Designing a minibinder against an FCD domain protein

The target is an FCD domain-containing protein from Chloroflexota, and the sequence used here may be just one domain of it. Its site is mostly helical, with hydrophobic patches among charged residues and a loop to one side.

Target sequence: MGYLKEFVALVARVHDMRLLGGATQVDESTADQLRGIYDRLHEMAVADGAEEMHLAFTIYVSVLEEKCLCHIFAEVHSANAQGEHYRECENRAANTAMDLLSNQFLPRREEFLQAHDLTASELGFPY

Starting binder, 85 residues: DVKEKLEELVEQFAEAEDVEEGKEIIIKILELVRDYLAERKVQMILDFVLNFDINKKALKKLLKVIIDMYQFSRIFRRRFRRRRR

Co-folded model of the target and the binder:
């Protein structure tokens, strides 16, 4: 139970980062702690056959980073053709992130939660 | 010692009043954490910072994204180094 709670906390911090405005500027000490938690959860996921859930989440985070960069670039260029290019890039990244979340991460998470007789809402998952 | 150098550079950025000084600090931060970031994203940021007029507000948002990318790369253990091979 403690390990699943730590995974939820990691997901919540990633979610705050994707919004760009979250209070989550993670310092080095917190990053080291989260890395240790992630490593432990990853080892458990491999043992339980849920490593694809963690992989899908890692890819999702990478796409969100691209979305955030494109958003910033689109704002700087809001009145010109370059801005339209970056808005299109942002939309593609957002659609890719939604697909990864809905079709890769969430189904595998549900399999993992069902295997442990848990629900996402009981653990406070934001999605 | 990436942590101490990053903290120093972030403080220097917070005190910088000149946009060009802010850009130089962003570039130093990127070089400091480059091994933790996908090269494509490093190039996107460099091209953006070097070739376009950027206001201070956009530089602050960009710094926040760079720090977030660095922290998540540390959490996920330098996966980008394997991709560069």
């Amino acid at each position: 139970m403690g390990y699943l709670k730590e995974f939820v906390a990691l997901v919540a911090r990633v979610h705050d980062m994707r919004l760009l405005g979250g209070a989550t500027q993670v310092d080095e000490s917190t990053a080291d702690q989260l890395r240790g938690i992630y490593d432990r959860l990853h080892e458990m996921a491999v043992a339980d056959g849920a490593e694809e859930m963690h992989l899908a989440f890692t890819i999702y985070v990478s796409v969100l980073e691209e979305k955030c960069l494109c958003h910033i670039f689109a704002e700087v260029h809001s009145a010109n053709a370059q801005g339209e290019h970056y808005r299109e890039c942002e939309n593609r990244a957002a659609n890719t992130a939604m697909d990864l979340l809905s079709n890769q991460f969430l189904p595998r998470r549900e399999e993992f939660l069902q295997a442990h007789d848990l629900t996402a809402s009981e653990l406070g998952f934001p999605y | 010692d990436v942590k101490e150098k990053l903290e120093e550079l972030v403080e220097q950025f917070a005190e910088a009043e000149d946009v060009e000084e802010g850009k130089e600090i962003i570039i130093k931060i990127l070089e400091l954490v480059r091994d933790y970031l996908a090269e494509r994203k490093v190039q996107m940021i460099l091209d953006f910072v070097l070739n376009f007029d950027i206001n201070k507000k956009a530089l602050k948002k960009l710094l926040k994204v760079i720090i977030d990318m660095y922290q998540f790369s540390r959490i996920f253990r330098r996966r980008f180094r394997r991709r560069r091979r």

All structures here come from a model, and every effect on binding is a prediction from scoring those modelled interfaces, not a measurement.

The binder engages through its third and fourth helices. Its Arg40 and Lys41 form salt bridges with target Glu66 and Glu65, while its Met44, Ile45, Phe48 and Val65 cover a patch around target Leu69, Ile72 and Phe73. Its Phe72 and Phe76 meet a second patch around target Val61. Each mutant is compared with the parent, the best design so far.

The first mutant combines L62K and R77G, and predicted binding is greatly reduced. Binder Leu62 only grazes target Leu69, Ile72 and Phe73, and binder Arg77 hardly reaches target Asp39, yet the mutant has no reliable placement. A charge beside a hydrophobic patch may be costly, though the glycine could also contribute.

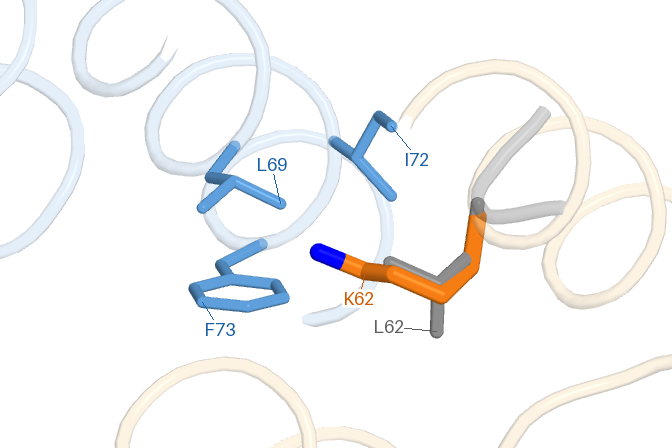
L62K overlaid on the parent's pose, with the old side chain gray, the new one orange, and target Leu69, Ile72 and Phe73 blue. Each close-up shows one of several predicted models, with close polar atoms joined by dashes; the description keeps to bonds found in a majority of the models.

K3L with I45T is predicted to weaken binding sharply. Again no dependable pose emerges. Binder Lys3 has no lasting target contact, whereas Ile45 rests on target Leu69, so the smaller, more polar threonine is the likelier cause.

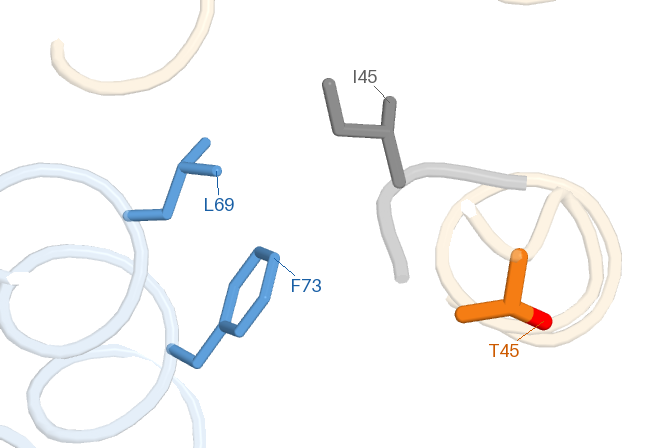
I45T overlaid on the parent's pose, near target Leu69 and Phe73.

With F52E and R79K, predicted binding is improved. In a binder loop, Phe52 lies against target His77. Glutamate keeps that contact and, in a shifted pose, adds hydrogen bonds to target His77 and Gln82, which suggests that this polar edge suits an acceptor. Neither residue at binder position 79 holds a steady contact, though the replacements are not tested separately. This mutant becomes the parent.

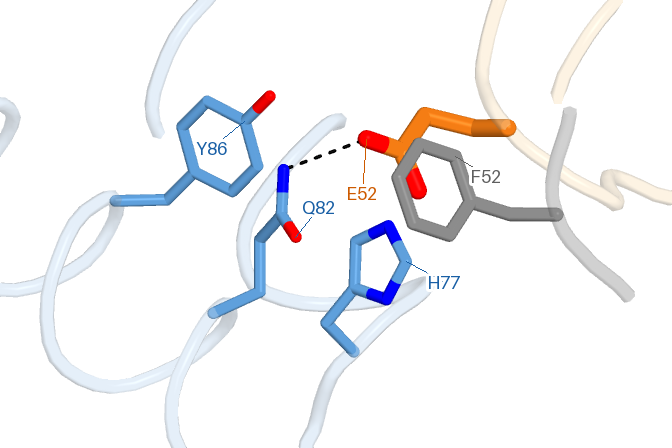
F52E with target His77, Gln82 and Tyr86.

F48V, K64E and F72M together are predicted to weaken binding. Binder Val48 keeps target Phe73 but loses Val76, and binder Met72 no longer reaches target Leu10. Binder position 64 lets go of target Thr24, and the Glu52 hydrogen bond to target His77 disappears. Removing the aromatic rings plausibly leaves both hydrophobic patches less well covered.

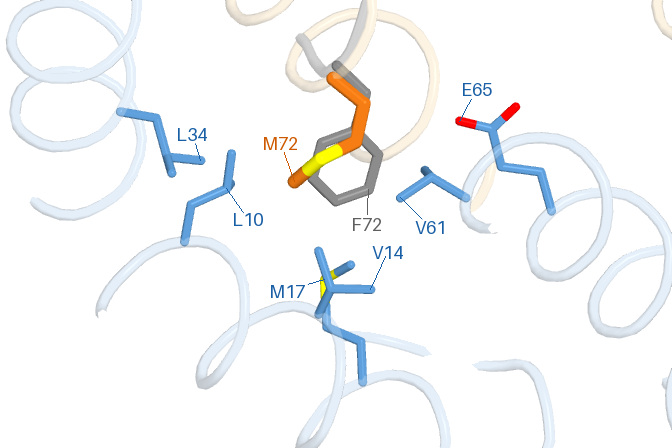
F72M among target Leu10, Val14, Met17 and Val61.

Combining K64A, V65Y and Q71K greatly reduces predicted binding. Binder Tyr65 and Lys71 gain hydrogen bonds to the backbone of target Glu65 and Val26, and Ala64 touches target Ala23 instead of Thr24. However, the pose moves, separating binder Lys61 from target Ile72 and binder Met69 from target Leu69. The bulky tyrosine may disturb more packing than the new bonds repay.

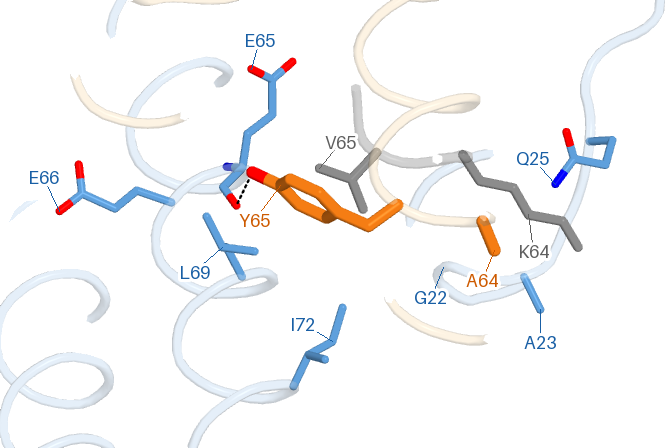
V65Y and K64A with target Ala23, Glu65, Leu69 and Ile72.

For L62K, K64F and F76Y, predicted binding falls steeply, and the model cannot place the binder with confidence. In the parent, Lys64 touches target Thr24 and Phe76 nestles among target Leu10, His54, Phe57, Thr58 and Val61. A hydroxyl may be hard to bury there, but the recurring Lys62 is also suspect.

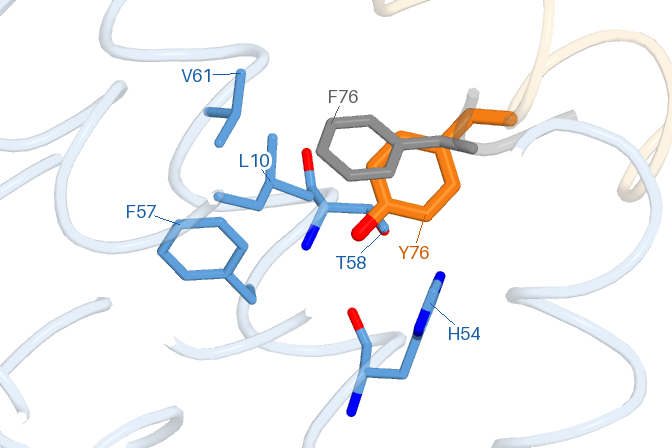
F76Y overlaid on the parent's pose, near target Phe57, Thr58 and Val61.

The set K41H, I45M and F72I is predicted to weaken binding. Binder Lys41 hydrogen-bonds to target Ser62 and pairs with target Glu65, whereas the shorter, largely neutral histidine offers only packing. In the shifted pose, binder Met45 still meets target Leu69, but Ile72 retains only target Met17 from the phenylalanine's patch. Both polar and hydrophobic losses probably matter.

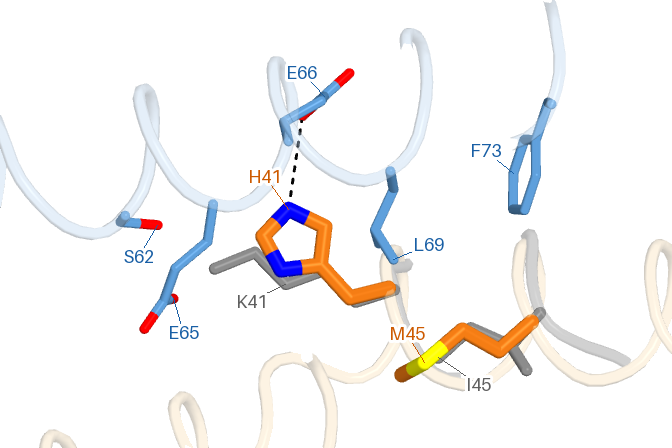
K41H and I45M with target Ser62, Glu65, Glu66 and Leu69.

S73Y, R77P and R78H produce a large drop in predicted binding. Binder Tyr73 gains a hydrogen bond to target Glu65 and Pro77 touches target Tyr38, but the salt bridge from binder Arg78 to Glu65 is gone. The binder also moves, pulling its Val65, Met69 and Phe76 off target Cys68, Leu69 and Phe57, respectively. Proline may distort the end of the fourth helix.

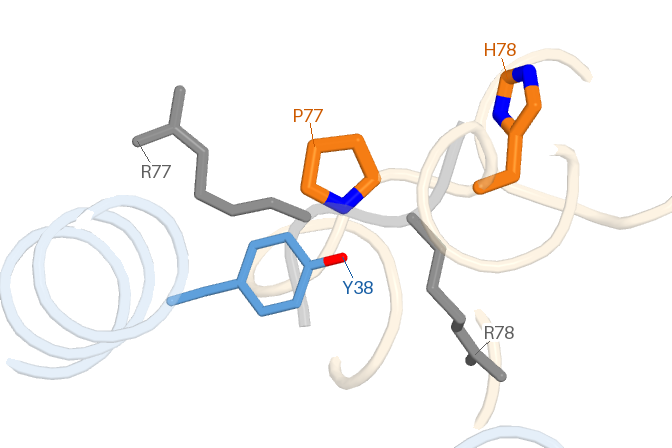
R77P and R78H near target Tyr38, with the parent overlaid on the new pose.

The mutant carrying L62Q, Q71F and F76I is predicted to bind far more weakly. It has no convincing pose to inspect. Binder Gln71 has no regular partner to lose, so suspicion falls on the polar glutamine at position 62 and the missing ring at position 76.

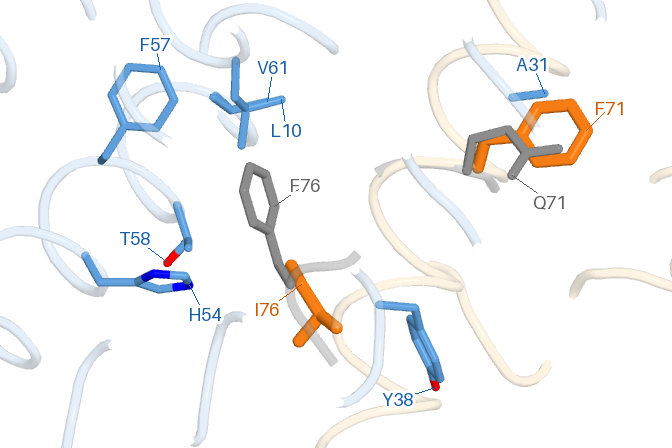
F76I and Q71F overlaid on the parent's pose, near target Ala31, Phe57 and Val61.

With E52P and I75V, predicted binding is much reduced. Binder Pro52 cannot reproduce the glutamate's hydrogen bonds, although neighbouring Asn51 picks up target His77. Binder Ile75 reaches target Leu10 and Leu41, while the shorter valine only skims Leu34, Arg35 and Tyr38. The pose changes, and binder Phe76 loses target Val61, so the damage seems to spread.

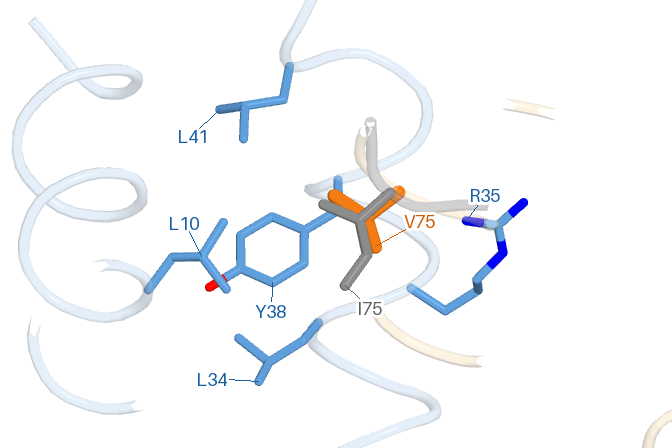
I75V with target Leu10, Leu34, Tyr38 and Leu41.

The pair I45L and L62M is predicted to weaken binding severely. Both binder positions remain hydrophobic and near target Leu69 in the parent's arrangement, yet no trustworthy pose results. The contacts do not explain this. Exact shape may matter, perhaps for packing the binder's own helices.

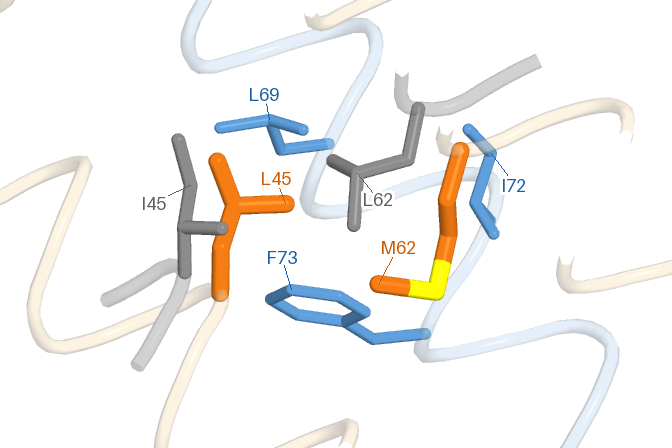
I45L and L62M with target Leu69, Ile72 and Phe73.

K61Y with I75Y lowers predicted binding greatly. Binder Lys61 lays its chain on target Ile72 and its charge against target Glu75, a salt bridge tyrosine cannot make. At binder position 75, a ring may crowd the space by target Leu10 and Leu41. Without a settled pose, both explanations remain tentative.

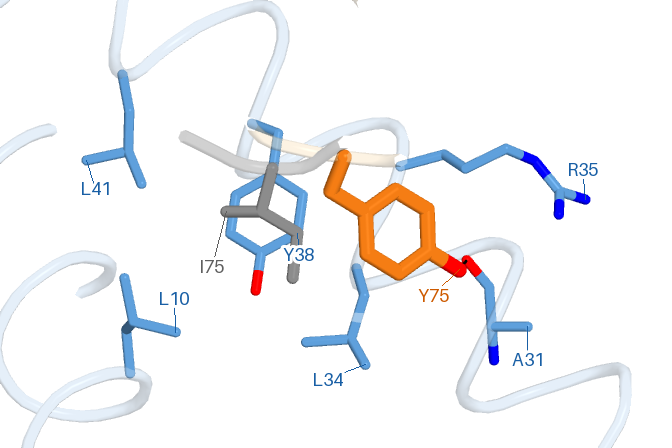
I75Y with target Leu10, Leu34, Tyr38 and Leu41.

I54L, F72L and S73Q leave predicted binding far weaker. Binder Leu54 sits more fully on target Val76 and Gln73 brushes target Thr58, but Leu72 keeps only target Val61. As the pose shifts, binder Met69 and Phe76 lose packing and Arg78 loses its salt bridge. Once more, a smaller residue at position 72 appears to underfill its patch.

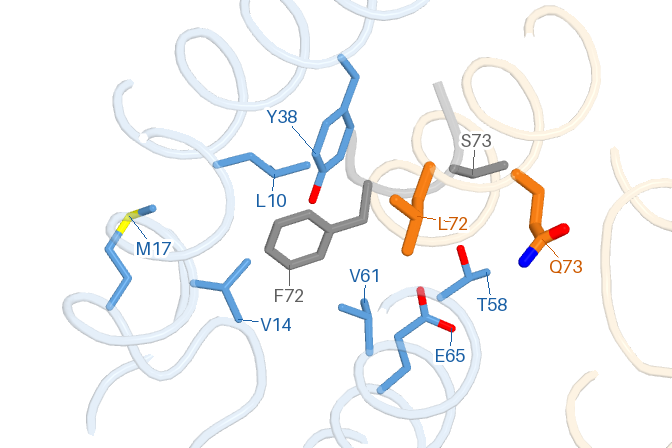
F72L and S73Q with target Val14, Met17, Thr58 and Val61.

A58Y, D68N and F72W are predicted to strengthen binding greatly. Where binder Ala58 scarcely makes contact, tyrosine lies against target Glu75 and Val76. Binder Asp68 hydrogen-bonds to target Thr24, while asparagine, both a donor and an acceptor, bonds to the backbone of Thr24 and Val26. The larger Trp72 keeps target Val14 and Val61 and trades Leu10 and Met17 for Leu20 and Phe57.

The pose adjusts, bringing binder Ile67 and Gln71 onto the target loop, while binder Arg78 gives up its salt bridge. Fuller packing and a better grip on the loop probably cooperate, but no one replacement can take the credit. All three pass into the new parent.

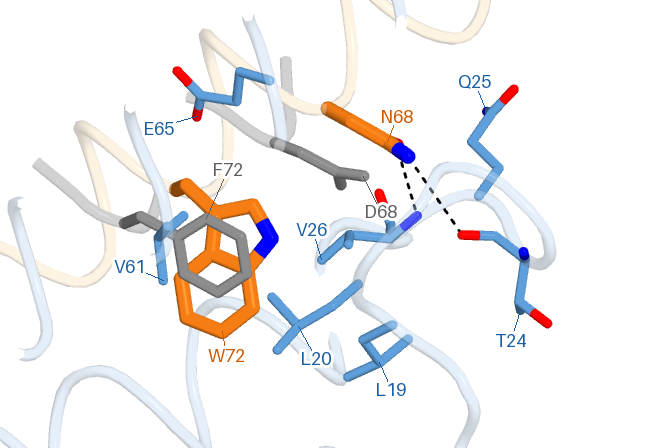
F72W and D68N with target Leu20, Thr24, Val26 and Val61.

With E52Q, I75V and F76Y, predicted binding is sharply reduced. Binder Gln52 preserves the hydrogen bond to target His77. Binder Val75, however, leaves target Ala31, Leu34 and Arg35 for Tyr38 and His42, and binder Tyr76 loses target Phe57 and Val61. Contacts with the target loop also fall away, suggesting that these two positions help seat the fourth helix.

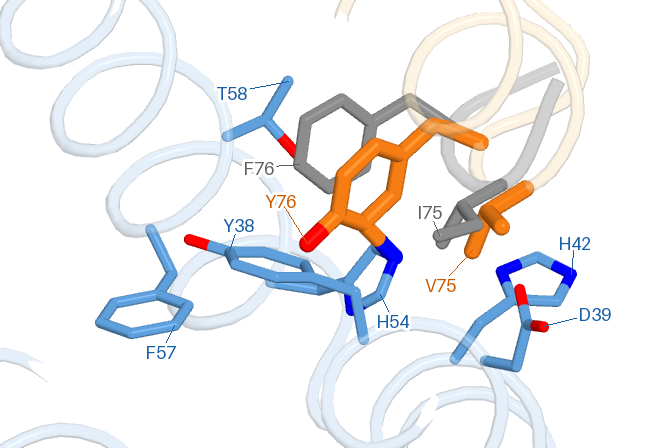
F76Y and I75V near target Tyr38, His42 and Phe57, with the parent overlaid on the new pose.

M69I plus R78F is predicted to weaken binding substantially. Binder Met69 spans target Glu65 and Leu69, but the shorter, branched isoleucine reaches only Glu65. Binder Phe78 improves on arginine's faint contact with target Thr58. That apparently cannot offset the losses, which include the Asn68 bond to target Val26 and the Trp72 contact with target Leu20.

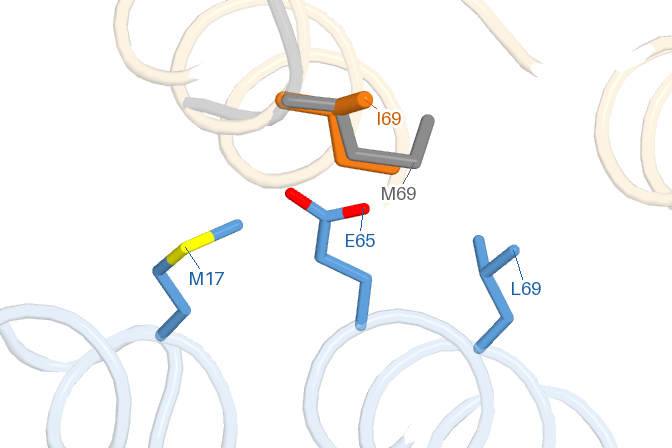
M69I with target Met17, Glu65 and Leu69.

N68G and R78E also bring a large fall in predicted binding. Glycine removes the side chain that bonds to the target loop, and it may loosen the binder's helix. Binder Glu78 gains a salt bridge with target Arg35 and Gln71 bonds to the target Val26 backbone, but Trp72 loses target Leu20. The new polar contacts seem a poor substitute for the asparagine.

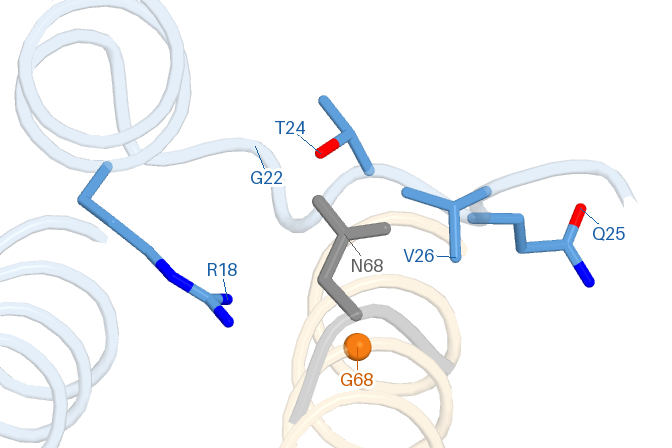
N68G with target Thr24, Gln25 and Val26.

The best design overall carries F52E, A58Y, D68N, F72W and R79K. Its interface is modelled with confidence, and its predicted binding is far stronger than that of the starting binder.

Final binder: DVKEKLEELVEQFAEAEDVEEGKEIIIKILELVRDYLAERKVQMILDFVLNEDINKKYLKKLLKVIINMYQWSRIFRRKFRRRRR

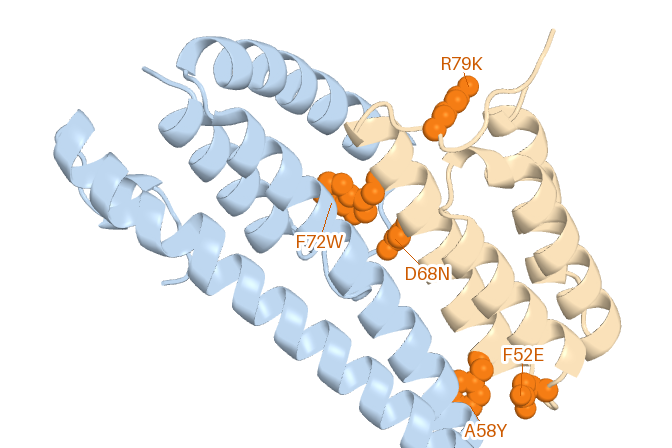
The final complex, with the target pale blue, the binder pale orange, and side chains that differ from the start as orange spheres.

Because the replacements come in groups, the lessons for individual positions are inferences. The predictions favor a large aromatic at binder position 72, best of all tryptophan, against target Val14, Leu20, Phe57 and Val61, supported by binder Ile75 and Phe76. On the patch around target Leu69, Phe73 and Val76, they favor keeping binder Met44, Ile45, Phe48, Val65 and Met69, with Leu62 nearby and Tyr58 extending the coverage.

Around this packing, the favored polar groups are binder Asn68 for the target loop backbone, Glu52 for target His77, and Arg40, Lys41 and Lys61 for target Glu66, Glu65 and Glu75. The predictions argue against smaller side chains at binder positions 72 and 75, tyrosine at 65, 75 or 76, and even conservative replacement of Leu62. They also discourage gaining a hydrogen bond or salt bridge at the expense of established hydrophobic packing.